Scientist: The site mixes acidic and polar loop residues, which are costly to strip of water, with hydrophobic helix residues. How does a nanobody satisfy both? Our target is protein S100-A6-like from Amia calva.

Target sequence: MSLTDAVRIVSEVFKKYASEDQQKDTLSPDELKKLLKAECSKKGTDCSSKLSEVMKRLDNNKDGQIDIVEFGTLIGMMAKRM

Starting nanobody: QVQLQESGGGLVQAGGSLRLSCAKSGRSSRLFAMGWFRQAPGKEREFVAAIRGFSGATNYADSVKGRFTILRDKGMNTAYLQMNSLEPEDTAVYYCAAIRGSEYTASNVAFWGQGTQVTVSS

Modelled complex:
Amino acid sequence: MSLTDAVRIVSEVFKKYASEDQQKDTLSPDELKKLLKAECSKKGTDCSSKLSEVMKRLDNNKDGQIDIVEFGTLIGMMAKRM
Amino acid sequence: QVQLQESGGGLVQAGGSLRLSCAKSGRSSRLFAMGWFRQAPGKEREFVAAIRGFSGATNYADSVKGRFTILRDKGMNTAYLQMNSLEPEDTAVYYCAAIRGSEYTASNVAFWGQGTQVTVSS
Repeated sequence: MSLTDAVRIVSEVFKKYASEDQQKDTLSPDELKKLLKAECSKKGTDCSSKLSEVMKRLDNNKDGQIDIVEFGTLIGMMAKRM
Repeated sequence: QVQLQESGGGLVQAGGSLRLSCAKSGRSSRLFAMGWFRQAPGKEREFVAAIRGFSGATNYADSVKGRFTILRDKGMNTAYLQMNSLEPEDTAVYYCAAIRGSEYTASNVAFWGQGTQVTVSS
């Protein structure tokens, strides 16, 4: 496992859920919720408590698209609790 | 459609201050940021400042860092540009911008205001 692999995976997951018909370089709050639910269903992760904290932030901040840098900050929040 | 209404422009002496306001009205969705661009006579419209809707993070052109501050109220419904220590080189038409993309270029601006003149006398 390498940092290059981690960067690639983050970029690929972000792009997978970004809207095809709209802004491809940003996620809406709803798209990010979909991303988190789908990716947290994978085996071997303790997503429930980490997911609820991020979901609360998304519910409290409904404005504005999210770019990959802001996505990375949210990932860092989740990683901090592991 | 989104409508943007600027206010606060005018004439000021060098070293002075002005505060621009931009009210956003109408139905809006999927905006990344609110910001300001400016255009001096004979020059291209250039980025000045932006504030992100989600994080509230700010970005500034190098020429205005430390002198200008962008603020927002009620998410992205109102944006302000506090301009301090104004110089004659700041003279331009200032445009409020509703930005849809993550790069602060004119091509990523979804909606423009009509512009407000700022004139800084020496």

Colleague: The structures and binding effects here are all model predictions, and experiments might disagree. Numbering runs sequentially along each chain, not by an antibody scheme. Each variant is built on and compared with the incumbent, the best design so far.

Scientist: Take S102T in the binder's CDR3. Ser102 hydrogen-bonds to target Asp25 through both backbone and side chain.

Colleague: The predicted effect is positive, so Thr102 stays. It only grazes target Asp25, Thr26 and Asp67, and the contacts do not explain the gain.

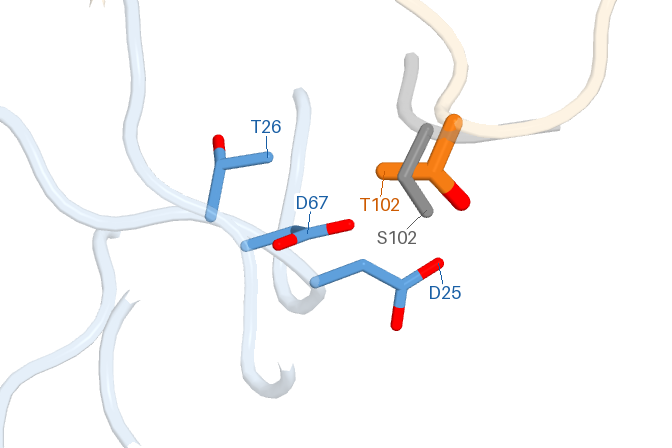
S102T beside target Asp25, Thr26 and Asp67, with the old side chain gray, the new orange and target residues blue. Only one of the repeated predictions is pictured each time, with dashes for its possible hydrogen bonds; some don't hold up in repeat predictions, and the text doesn't count them.

Scientist: What about G101S next door? Gly101 has no steady target contact.

Colleague: It is predicted to bind more weakly, although Ser101 and Thr102 both gain hydrogen bonds to target Asp25. Perhaps the loop needs glycine's flexibility, and we keep it.

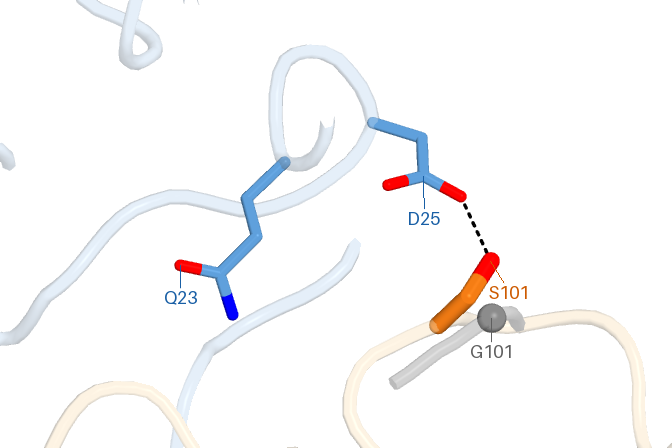
G101S with target Gln23 and Asp25.

Scientist: In CDR2, Arg52 forms salt bridges with target Asp67 and Glu70, while Gly53 brushes target Gly64. How does R52K+G53L fare?

Colleague: This variant is predicted to bind more tightly and becomes the incumbent. Lys52 bridges only to Asp67, and Leu53 still just brushes Gly64. Binder Phe32 and Thr102 gain packing on target Thr26 and Asp25, respectively. Neither substitution can be credited alone.

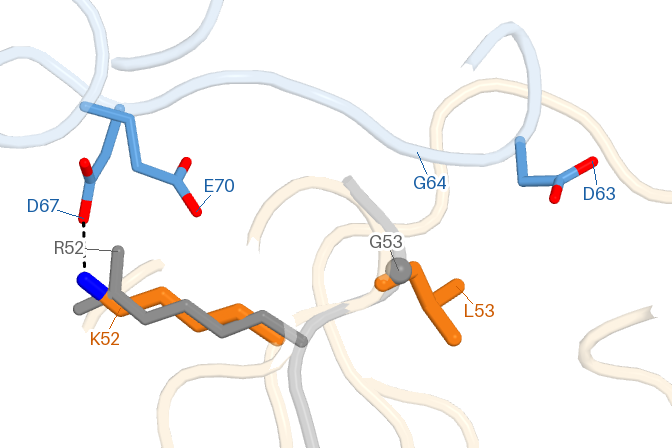
R52K+G53L with target Asp63, Gly64, Asp67 and Glu70.

Scientist: And F54P+R100K? Phe54 in CDR2 rests against target Leu58, Asn61, Ile66, Glu70 and Leu74. Arg100 in CDR3 grazes target Gln23.

Colleague: The predicted effect is strongly negative, with no reliable binding geometry. I suspect the loss of an aromatic ring from that hydrophobic patch, but the substitutions are not separated.

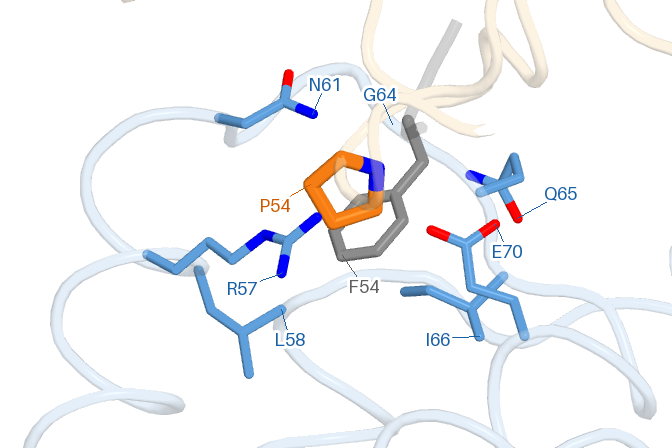
The F54P substitution with target Arg57, Leu58, Ile66 and Glu70.

Scientist: Phe32 in CDR1 lies against target Thr26, Gln65 and Asp67. What does F32Q do?

Colleague: Predicted binding is much weaker, and no dependable pose emerges. Although those neighbors are polar, a flexible amide probably cannot replace the ring's broad packing face.

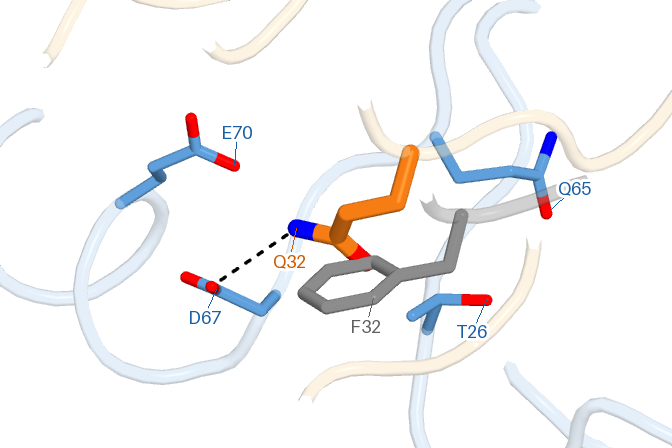
F32Q with target Thr26, Gln65, Asp67 and Glu70.

Scientist: Consider F54W, at the binder ring that meets target Leu58, Asn61, Ile66, Glu70 and Leu74.

Colleague: The predicted effect is positive, and Trp54 is carried forward. It keeps those contacts, adds target Arg57, and hydrogen-bonds with target Asn61 and the Asp63 backbone. Binder Lys52 and Leu53 now pack on target Glu70 and Gly64, and framework Arg72 forms a salt bridge with Asp63, though binder Thr102 loses its packing. Indole probably suits this polar-edged patch by offering more surface and a hydrogen-bond donor.

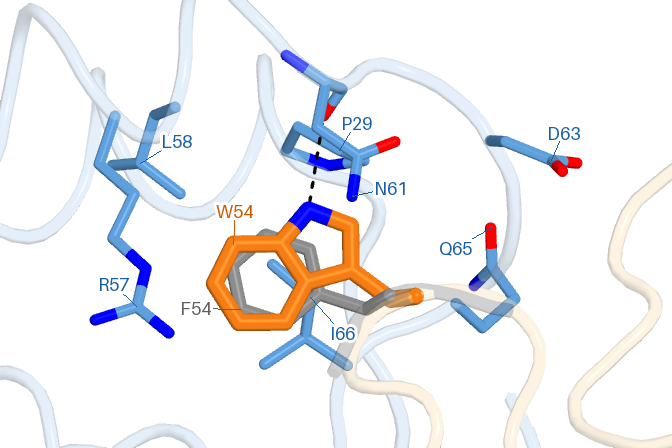
F54W with target Arg57, Leu58, Asn61, Asp63 and Ile66.

Scientist: With Leu53 resting on target Gly64, what happens with L53P?

Colleague: It is predicted to bind far more weakly and cannot be placed with confidence. Proline may distort the backbone that presents binder Trp54.

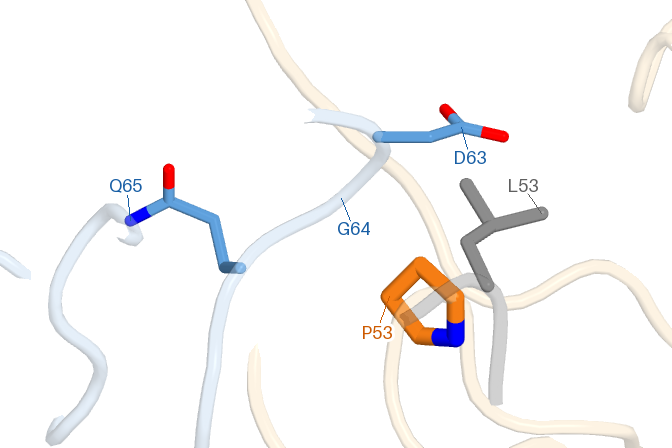
L53P overlaid on the incumbent's pose, with target Asp63, Gly64 and Gln65.

Scientist: How about F32I+K52R? Phe32 covers target Gln65 and Asp67. Lys52 pairs with Asp67 and leans on target Glu70.

Colleague: The predicted effect is strongly negative. Arg52 bridges to both acids, but Ile32 touches only Gln65, and binder Trp54 loses its hydrogen bonds to target Asn61. The extra salt bridge apparently cannot compensate, and either substitution could be responsible.

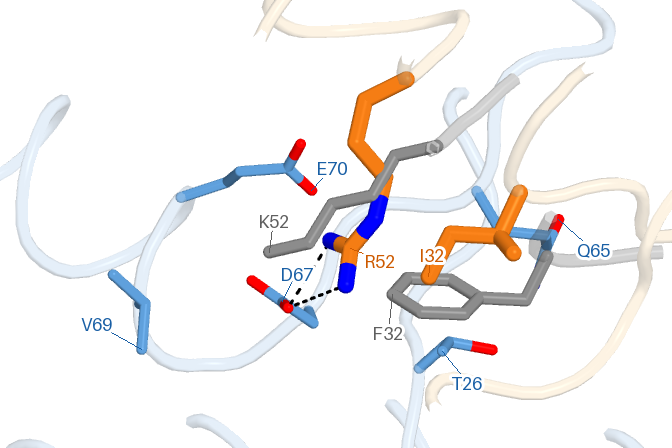
F32I+K52R with target Thr26, Gln65, Asp67 and Glu70.

Scientist: In CDR1, Leu31 makes a backbone-to-backbone hydrogen bond with target Gln65, beside Phe32 on Gln65 and Asp67. What of L31P+F32L?

Colleague: Much weaker binding is predicted. Pro31 keeps the backbone bond, but Leu32 packs only on Asp67. Binder Arg30 loses its salt bridge to target Glu31, and binder Trp54 leaves target Leu74. The paired changes may shift how both loops sit.

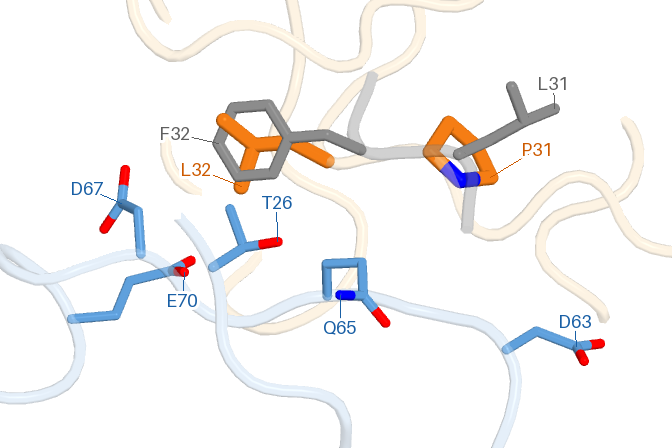
L31P+F32L with target Thr26, Asp63, Gln65 and Asp67.

Scientist: Does L53A change much, given that Leu53 packs only on target Gly64?

Colleague: Yes, the predicted effect is large and negative. The Ala53 backbone bonds to target Asn61, while binder Trp54 loses its Asn61 hydrogen bonds and its contact with target Leu74. Leucine may help seat the tryptophan.

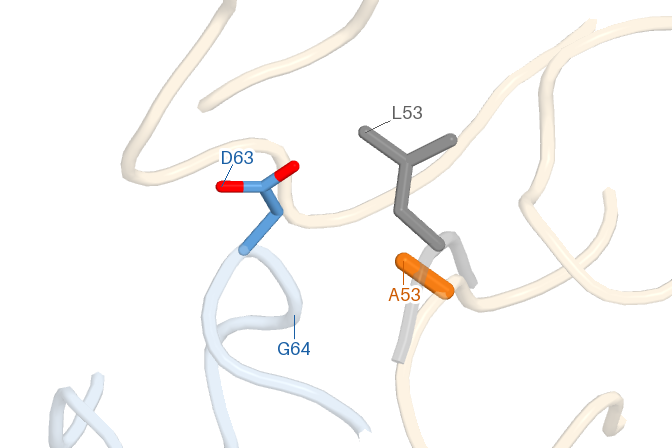
L53A with target Asp63 and Gly64.

Scientist: And F32Q in the Trp54 background, where Phe32 lies on target Gln65 and Asp67?

Colleague: Again it is predicted to bind far more weakly, with no trustworthy pose. The improved CDR2 seems unable to make up for the missing ring.

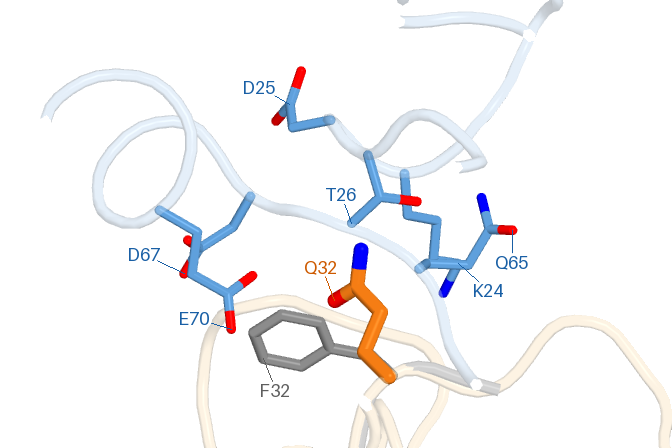
F32Q overlaid on the incumbent's pose, with target Thr26, Gln65 and Asp67.

Scientist: Ser55 in CDR2 packs on target Glu70 and hydrogen-bonds to it through backbone and hydroxyl. What does S55G give?

Colleague: A strongly negative predicted effect. Gly55 merely brushes target Asn61, and binder Trp54 loses a backbone bond to that residue. Binder Lys52 gains a salt bridge to Glu70, but serine's grip on the carboxylate probably does more to hold the loop.

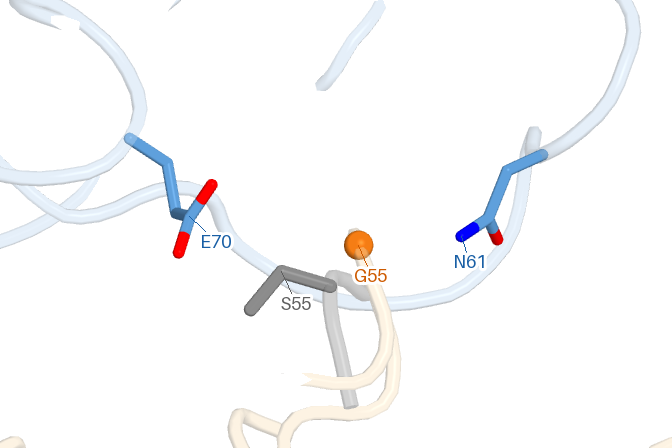
S55G with target Asn61 and Glu70.

Scientist: What about L31S+S107V? Leu31 has its backbone bond to target Gln65, and Ser107 in CDR3 makes no lasting contact.

Colleague: The variant is predicted to bind much more weakly. Ser31 retains the bond and Val107 stays clear of the target, yet binder Arg72 loses target Asp63, and binder Lys52 and Trp54 each give up an interaction. The effect looks indirect, and its source is unclear.

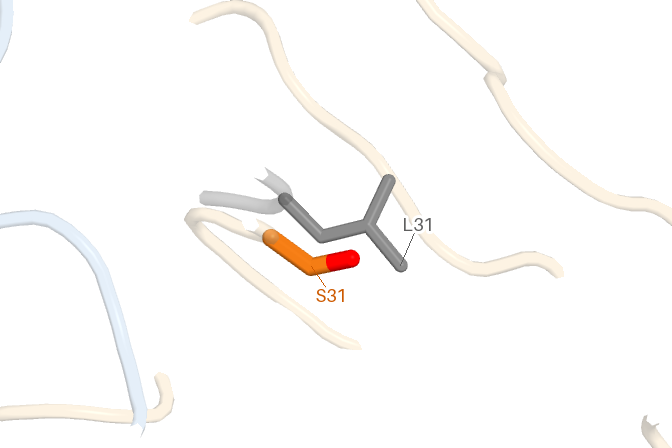
The L31S substitution, with no target residue near enough to draw.

Scientist: Take L31F+L53H, replacing the leucine bonded to target Gln65 and the one against target Gly64.

Colleague: Here the predicted effect is strongly negative. Phe31 and His53 preserve those contacts, and His53 hydrogen-bonds to target Asn61. Binder Trp54 loses its own Asn61 bonds, bonding to target Arg57 instead. Histidine may compete for Asn61, though Phe31 could also contribute.

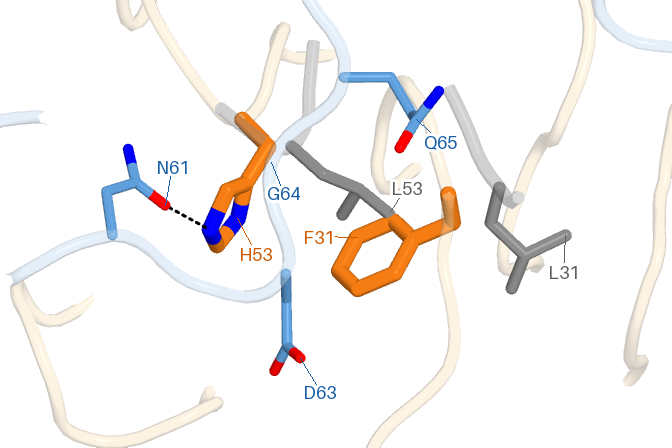
L31F+L53H with target Asn61, Asp63, Gly64 and Gln65.

Scientist: How does W54K fare? Trp54 spans the target's hydrophobic patch and bonds with target Asn61 and Asp63.

Colleague: Predicted binding is far weaker, with no credible placement. Despite the nearby acids, a slender, charged chain is probably a poor cover for target Leu58, Ile66 and Leu74.

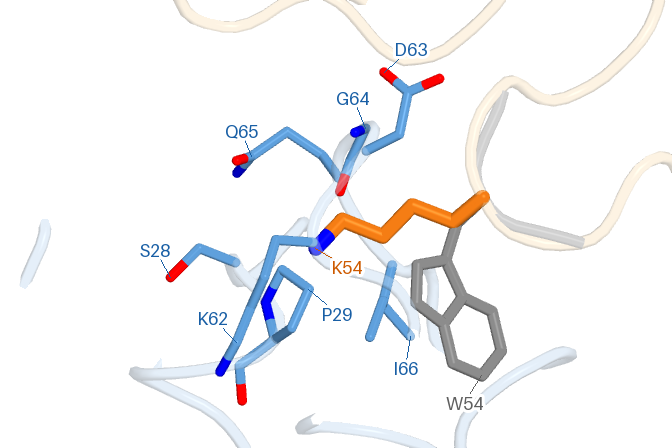
W54K overlaid on the incumbent's pose, with target Asp63, Gly64, Gln65 and Ile66.

Scientist: And L53Y, putting a ring where Leu53 meets target Gly64?

Colleague: It is predicted to bind much more weakly. Tyr53 only skims target Asn61 and Gly64. Binder Thr102 gains contacts with target Asp25, but Trp54 loses its Asn61 bonds and binder Arg30 its salt bridge. Shape seems to matter more than bulk here.

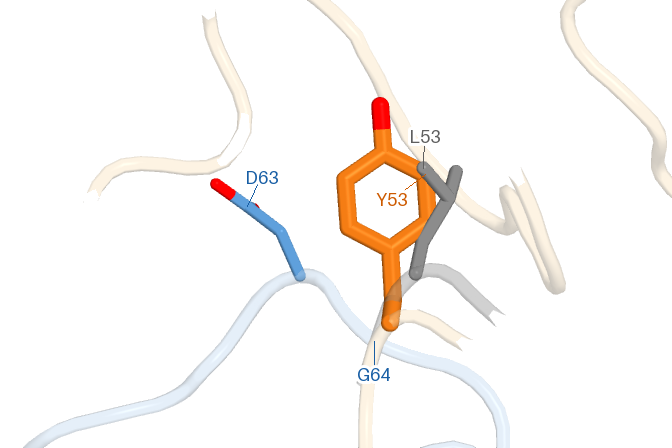
L53Y with target Asp63 and Gly64.

Scientist: K52R+W54F restores two starting residues. Lys52 engages target Asp67 and Glu70, and Trp54 the patch around target Leu58. What follows?

Colleague: A large negative effect is predicted. Arg52 bridges both acids and Phe54 still covers the patch, but Phe54 lacks the backbone bond to target Asp63. Binder Arg72 also loses Asp63, and binder Leu53 stops packing on target Gly64. That fits the earlier gain from tryptophan, though arginine may share the blame.

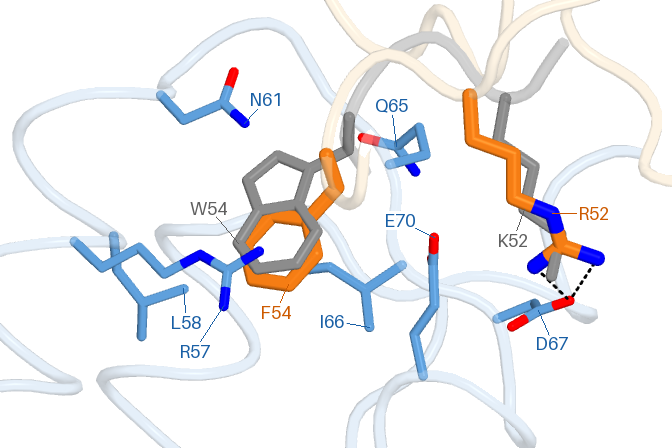
K52R+W54F with target Arg57, Leu58, Ile66, Asp67 and Glu70.

Scientist: Arg100 in CDR3 now just grazes target Lys24. What about R100A?

Colleague: The predicted effect is negative. Ala100 brushes target Gln23, and binder Arg30 loses its salt bridge to target Glu31. Arginine's positive charge may help near this acidic site, but its direct contacts explain little.

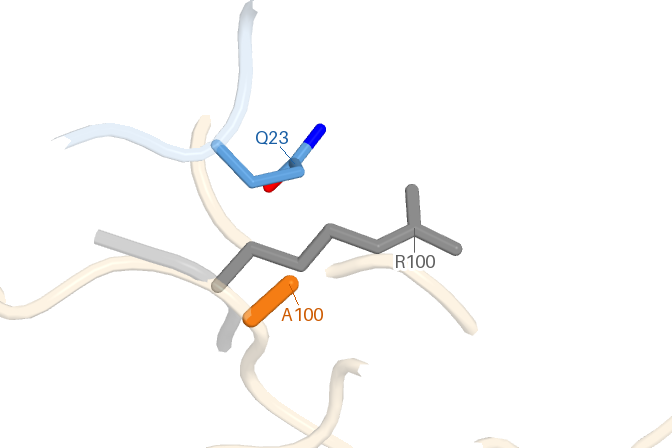
R100A with target Gln23.

Scientist: Which design comes out best overall?

Colleague: The incumbent carrying R52K+G53L+F54W+S102T. It is predicted to bind far more tightly than the start, with a confidently modelled interface.

Final sequence: QVQLQESGGGLVQAGGSLRLSCAKSGRSSRLFAMGWFRQAPGKEREFVAAIKLWSGATNYADSVKGRFTILRDKGMNTAYLQMNSLEPEDTAVYYCAAIRGTEYTASNVAFWGQGTQVTVSS

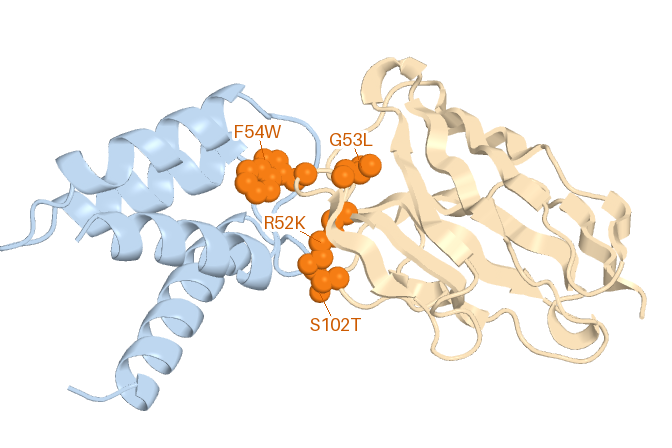
The final complex, with the target pale blue, the binder pale orange and side chains that differ from the start as orange spheres.

Scientist: So what does this target want from a binder?

Colleague: The predictions favor an interface centered on CDR2. Binder position 54 wants a large aromatic, preferably tryptophan, covering target Leu58, Ile66 and Leu74 while bonding with Asn61 and Asp63. Beside it, they favor leucine at 53 against target Gly64 and serine's hydroxyl at 55 for target Glu70. In CDR1, Phe32 supplies a flat face for target Gln65 and Asp67, next to Leu31's backbone bond. Binder Arg30, Lys52 and Arg72 pair with target Glu31, Asp67 and Asp63, respectively. CDR3 contributes little direct contact but does best with Arg100, Gly101 and Thr102.

The predictions argue against removing either aromatic ring, shrinking position 53 or giving it a ring, and adding polar contacts at the expense of Trp54's hydrogen bonds.